Minibinder design against a Saprospirales RNA polymerase sigma factor

The target was an RNA polymerase sigma factor from Saprospirales, possibly a single domain of it.

Target sequence: MEEESRWIIAARKGNRLAFRRLVEKYQNYVFTIALRILKRREVAEEVAQDVFLKVYTTLDSFEGKSKFSTWLYTIAYRTAIDVARKKQLPTQELADERTGNWKDDFHEDGLQRVSRQDLQQYLKQAIDQLDPLDASIITLYYLHEKMVKEIAEITGLTETNIKTKLYRLRDRLRETLTQQLGTEIEDML

Starting binder sequence: MMSKREKRFFFKLFKKALKMFKESGGEDPTLDLFLAIIIDMLKENADEEEEEIVEEEEEEFEAIR

The two are predicted to dock like this:
């Protein structure tokens, strides 16, 4: 029997040492998930602590239908997304994090003027319009490279529903970028 | 379904975002997600001649991740 499985069984029974072992194993994993979403170290540290508090109180709901790391990912992601929404990080505030007083007055190519922060803003806007479940599906599929079947196991949704949600996200992003950068498309032709 | 014009635009956008991702050292999770979504759009809409070009770009992206 694997050590992790033994720790999970014991931790469900209230064994604090076994739970500490799970925290030690997964703390960097959870922090990395939170940091990718929140991008602020201090907030991500707080979220990682909150995640393990939730795990401690809800571990008996882990049914073993998926890997523990996948179940843990879902909790970490939902917690981080909830915090991001509660703090209501406006798209304009993300744009204000540009340190550039550089005014590039080159109007020759709209894509030359698109900054890293602009792309982050467009993607954030598209994801922020999704409920937390849809946002989790996107992250599982694209960042954790989970197969649609694995996502179905995690979420309880059908594979068809997940494929449809992925397609609709991609189409929404296409629409958003086309609308926001439409003049650049025309200029390139 | 994407027009040829849209495909050219999103291909150029992908290459610009990939350059930025490389400059970040592959450590920007928002660009990572952005690139992964755009490459799927391009793959869904690529014709036979475009498939090889898109696959080459996907390989470059995956090598950085």
């Amino acid at each position: 029997m694997e050590e992790e499985s033994r720790w999970i069984i014991a931790a469900r029974k209230g064994n604090r040492l076994a739970f500490r072992r799970l925290v030690e194993k997964y703390q960097n994993y959870v922090f990395t998930i939170a940091l990718r979403i929140l991008k602020r170290r201090e907030v991500a540290e707080e979220v990682a602590q909150d995640v393990f508090l939730k795990v401690y109180t809800t571990l008996d709901s882990f049914e073993g239908k998926s890997k523990f790391s996948t179940w843990l990912y879902t909790i970490a992601y939902r917690t981080a997304i909830d915090v991001a929404r509660k703090k209501q990080l406006p798209t304009q505030e993300l744009a204000d994090e540009r340190t550039g007083n550089w005014k590039d007055d080159f109007h020759e190519d709209g894509l030359q003027r698109v900054s890293r922060q602009d792309l982050q803003q467009y993607l954030k806007q598209a994801i922020d319009q999704l409920d937390p479940l849809d946002a989790s599906i996107i992250t599982l599929y694209y960042l954790h490279e989970k197969m649609v079947k694995e996502i179905a196991e995690i979420t309880g949704l059908t594979e068809t529903n997940i494929k449809t949600k992925l397609y609709r996200l991609r189409d929404r992003l296409r629409e958003t970028l086309t609308q926001q950068l439409g003049t650049e498309i025309e200029d390139m032709l | 379904m994407m027009s040829k014009r849209e495909k050219r635009f999103f291909f150029k956008l992908f290459k610009k975002a990939l350059k930025m991702f490389k400059e970040s050292g592959g450590e920007d999770p928002t660009l990572d997600l952005f690139l992964a979504i755009i490459i799927d759009m391009l793959k869904e809409n690529a014709d036979e001649e475009e498939e090889e070009i898109v696959e080459e770009e996907e390989e470059e992206f995956e090598a950085i991740r």

All structures and effects on binding described here were computed, and none was tested by experiment.

1. The first mutant combined F34E and R65K. F34, in binder helix 2, packed against target L119, L123 and L177, while the binder's terminal R65 formed a salt bridge with target E145 and a hydrogen bond to the Y142 backbone. The mutant severely underperformed the starting sequence in silico, and no reliable complex was obtained. Placing a carboxylate among leucines was the likelier cause, since lysine preserved the charge at position 65.

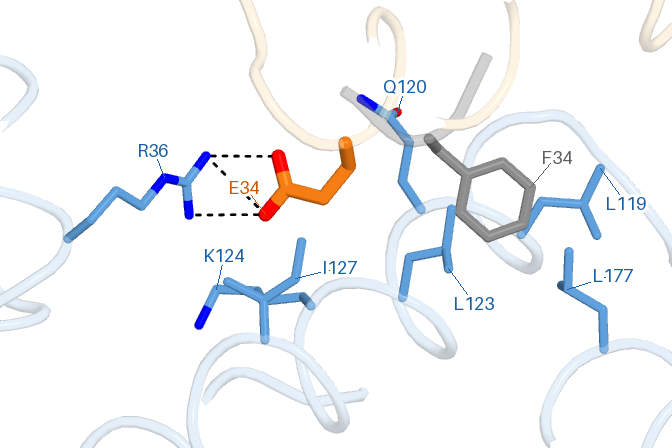
F34E near target L119, L123 and L177, with the old side chain in gray, the new one in orange and target residues in blue. These views use one predicted model apiece and draw its polar contacts as dashes; the discussion ignores those that don't recur across predictions.

2. F9Y and M41N came next. F9, in binder helix 1, touched target L181, I185 and M188, and M41, in helix 2, lay against target R170, L173 and R174. The calculation strongly disfavored the pair, leaving the binder's placement uncertain. Both mutations brought polar groups to nonpolar contacts, and either could have been responsible.

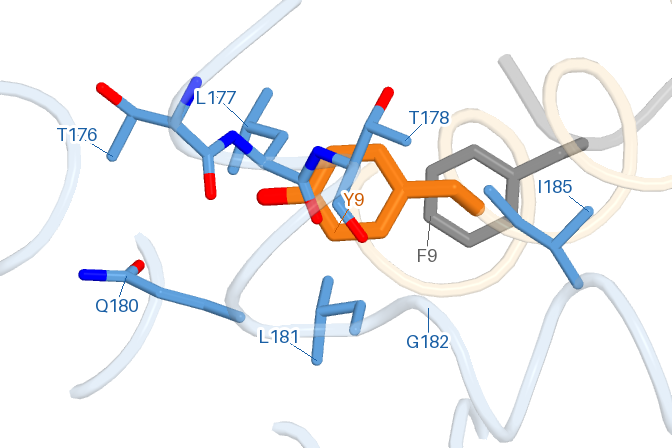
F9Y with target L177, L181 and I185.

3. F9Q altered the same phenylalanine, together with K12V, whose lysine rested on target M188. This mutant was expected to reduce affinity. Q9 touched only target I185, and V12 found no lasting partner. Binder K16, D32 and R65 also lost contacts with target V114, L143 and the Y142 backbone, respectively. Helix 1 probably covered the hydrophobic surface less well with a polar glutamine and a short valine.

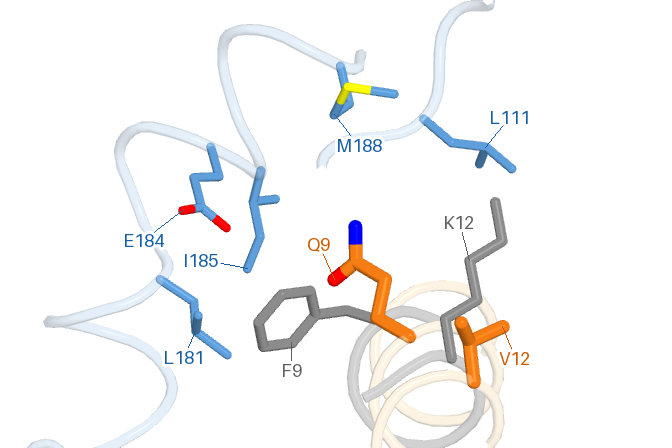
F9Q and K12V with target L181, I185 and M188.

4. P29S and A36G both fell in binder helix 2. P29 only grazed target R36 and L143, and A36 packed against target Y142. The mutant outperformed the starting design in silico and became the parent sequence. S29 settled against target L143, while G36 hardly reached Y142. Binder D28 and D40 gained packing against target R116 and R170, respectively. The smaller residues may have let the helix sit more comfortably, but neither mutation was tested alone.

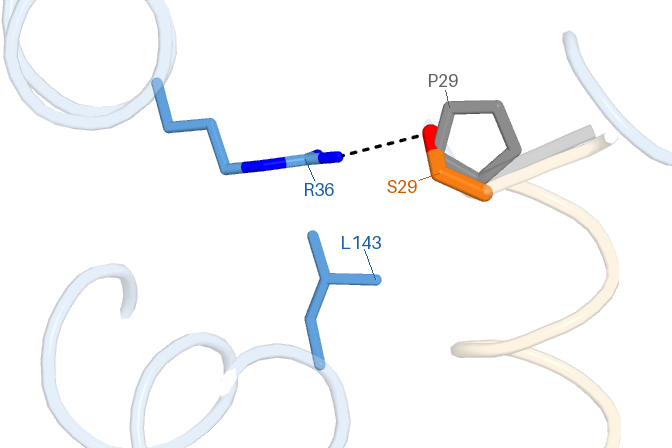
P29S with target R36 and L143.

5. A17G was paired with E44V. A17, in binder helix 1, made only glancing contact with target L119, whereas E44, in helix 2, lay against target Y167 and formed a salt bridge with R170. A large reduction in affinity was expected, and the model gave no dependable binding arrangement. Valine could not maintain the salt bridge, and glycine may also have destabilized helix 1.

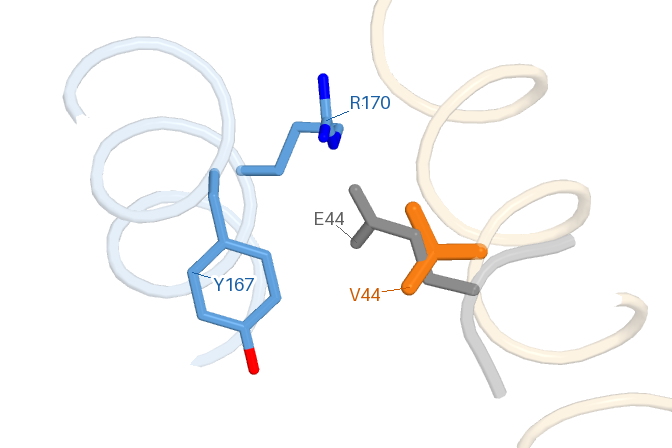
E44V with target Y167 and R170.

6. L33M changed a single residue in binder helix 2, where leucine touched target L123 and Y142. The calculation favored this mutant, which replaced the parent sequence. M33 kept both contacts and also reached target I127, I138 and T139. Its longer, flexible side chain apparently filled this largely hydrophobic pocket better. The gain came despite some costs: binder S29 and D32 left target L143, D32 approached the like-charged target E145, and binder R65 lost its hydrogen bond to the target backbone.

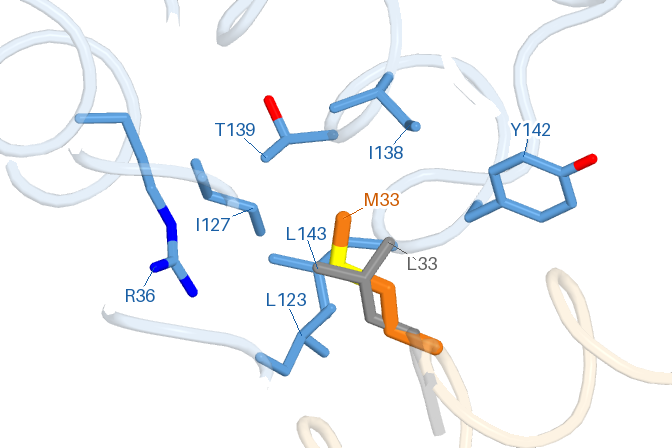
L33M with target L123, I127, I138, T139 and Y142.

7. M41E was combined with R65K. Binder M41 packed against target R170, L173 and R174, and binder R65 still paired with target E145. In silico, the mutant underperformed the parent sequence by a wide margin and had no well-defined position on the target. Although the nearby arginines might seem to invite glutamate, methionine probably suited their aliphatic stems and L173 better. R65K could also have contributed.

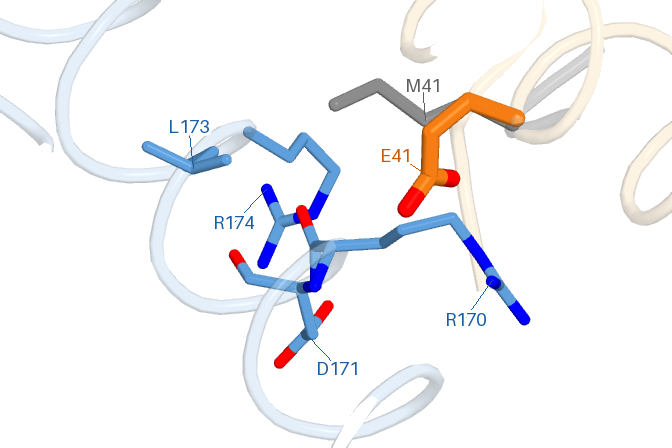
M41E with target R170, L173 and R174.

8. The next mutations were L13G and D28R. L13, in binder helix 1, touched target L181. D28, in the loop before helix 2, formed a salt bridge with target R116 and a hydrogen bond with Q120. The combination was heavily disfavored by the calculation, which produced no trustworthy complex. Arginine at position 28 would be expected to repel target R116, while glycine removed a hydrophobic side chain and may have loosened the helix.

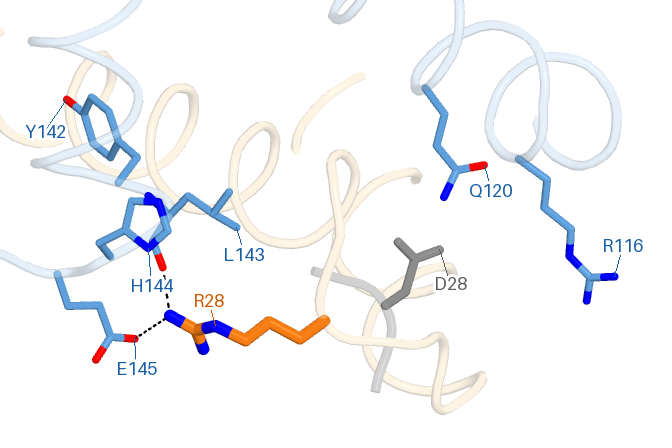
D28R with target R116 and Q120.

9. R5K replaced an arginine in binder helix 1 that leaned on target L189. Expected affinity was essentially unchanged, so the parent sequence was retained. K5 touched target I185 as well as L189. Either long, positively charged side chain seemed adequate here, and the added contact brought no evident benefit.

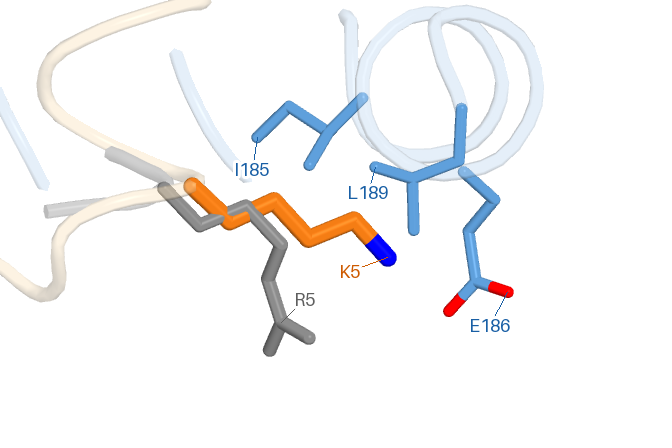
R5K with target I185 and L189.

10. F9Y returned, this time with D40Q. Binder F9 now contacted target L111, L181, E184, I185 and M188, and D40, in helix 2, packed against and hydrogen-bonded to target Y142. This mutant was expected to reduce affinity sharply. Y9 retained only target L111 and L181, Q40 touched target R170 instead of Y142, and binder K16 lost a hydrogen bond to the target V114 backbone. The missing hydrogen bonds or the added tyrosine hydroxyl could have explained the decline.

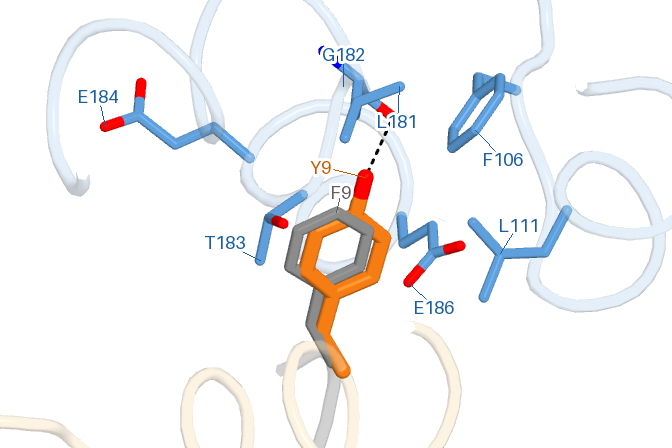
F9Y with target L111, L181 and E184.

11. R8I accompanied I37A. R8, in binder helix 1, scarcely met target M188, whereas I37, in helix 2, nestled against target I138, Y142 and L173. The mutant badly underperformed in silico and could not be placed reliably. Alanine probably left a cavity in the hydrophobic center of the interface, although an effect of R8I was not excluded.

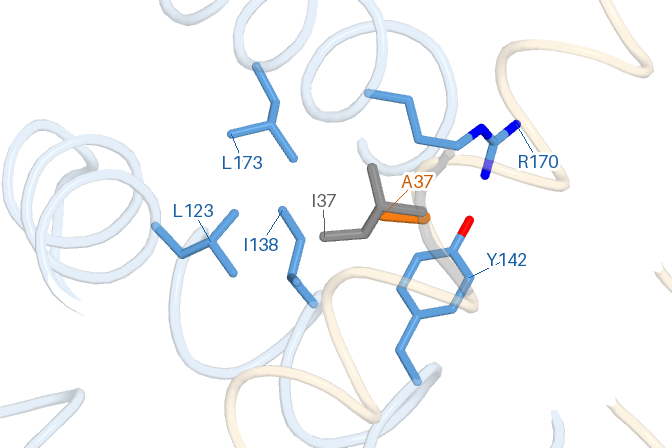
I37A with target I138, Y142 and L173.

12. F9L and F34L exchanged two binder phenylalanines for leucines. F9 spanned target L111, L181, E184, I185 and M188, and F34 met target L119, L123 and L177. The mutant was expected to enhance affinity and became the new parent sequence. L9 kept target L111 and L181, L34 kept target L119 and L123, and binder L13 gained contact with target L119. The contacts alone did not explain the improvement, since both leucines had fewer partners than before. Less bulk with the same nonpolar character may have allowed a better fit at either or both positions.

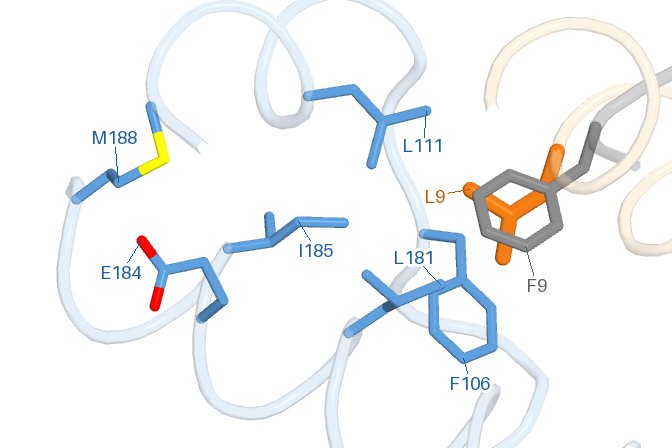
F9L with target L111, L181, I185 and M188.

13. E6F and E44I replaced two binder glutamates. E6, in helix 1, formed a salt bridge with target R174, and E44 formed one with target R170 while touching Y167. The calculation strongly disfavored this mutant. The binder shifted, neither new side chain held a steady contact, and binder R65 lost its salt bridge with target E145. The glutamates had probably helped position the helices through charge pairing, which hydrophobic replacements could not supply.

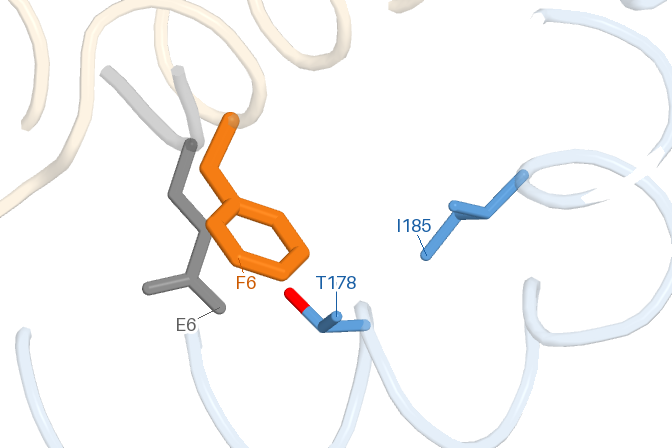
E6F with target T178 and I185.

14. T30V was combined with the reversion M33L, both in binder helix 2. T30 touched target Q120 and L123, and M33 reached target L123, I127, I138 and Y142. The mutant underperformed the parent sequence in silico. The binder moved, and although V30 kept the threonine's partners, L33 no longer reached target I127 or I138. This agreed with the advantage of methionine in mutant 6, though losing the threonine hydroxyl may also have mattered.

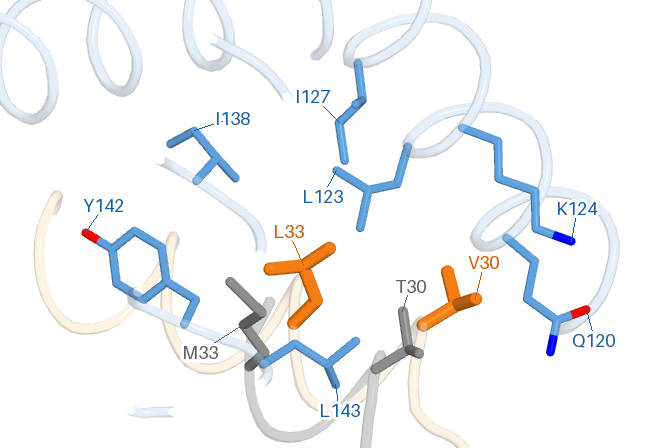
M33L and T30V with target Q120, L123, I127, I138 and Y142.

15. S24D was tested with M33S. S24, in binder helix 1, only brushed target R116, while binder M33 occupied the pocket lined by target L123, I127, I138 and Y142. Affinity was expected to fall substantially, and no convincing complex emerged. A small, polar serine probably left the pocket unfilled, and the separate effect of S24D remained unknown.

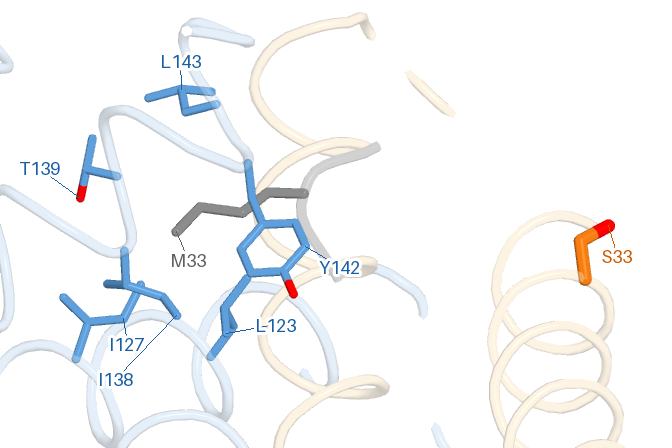
M33S with target L123, I127, I138 and Y142.

The best design was mutant 12, carrying F9L, P29S, L33M, F34L and A36G. It far outperformed the starting sequence in silico, and its interface was predicted with confidence.

Final binder sequence: MMSKREKRLFFKLFKKALKMFKESGGEDSTLDMLLGIIIDMLKENADEEEEEIVEEEEEEFEAIR

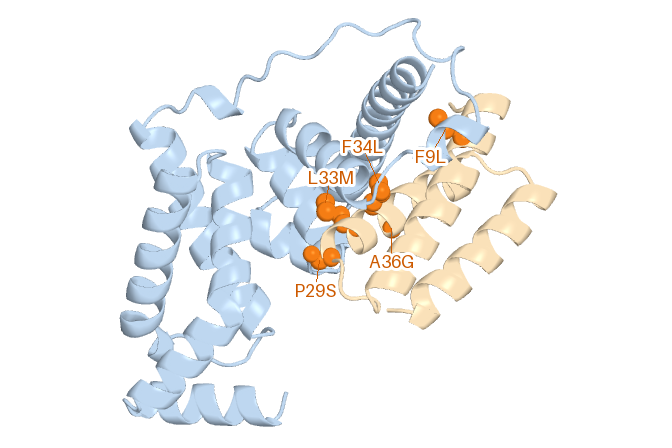
The final complex, with the target in pale blue, the binder in pale orange and the side chains that differ from the start as orange spheres.

Overall, the predictions favored a hydrophobic center on binder helix 2. M33 reached toward target I127 and I138, L34 met target L119 and L123, I37 met target Y142 and L173, and M41 lay along target R170, L173 and R174. Binder helix 1 extended this surface, with L9 against target L111 and L181, F10 against target R174 and L177, and L13 against target L119. Methionine at position 33 had the most direct support, whereas the leucines at 9 and 34, like S29 and G36, were favored only as pairs.

Around that center, the predictions favored keeping acidic binder residues E6, D28 and E44 opposite target R174, R116 and R170, respectively, with binder D40 hydrogen-bonded to target Y142 and binder R65 paired with target E145. They disfavored mutants that put polar or very small side chains at the main hydrophobic positions, or that removed or reversed those acidic charges, although each such change was tested alongside another mutation.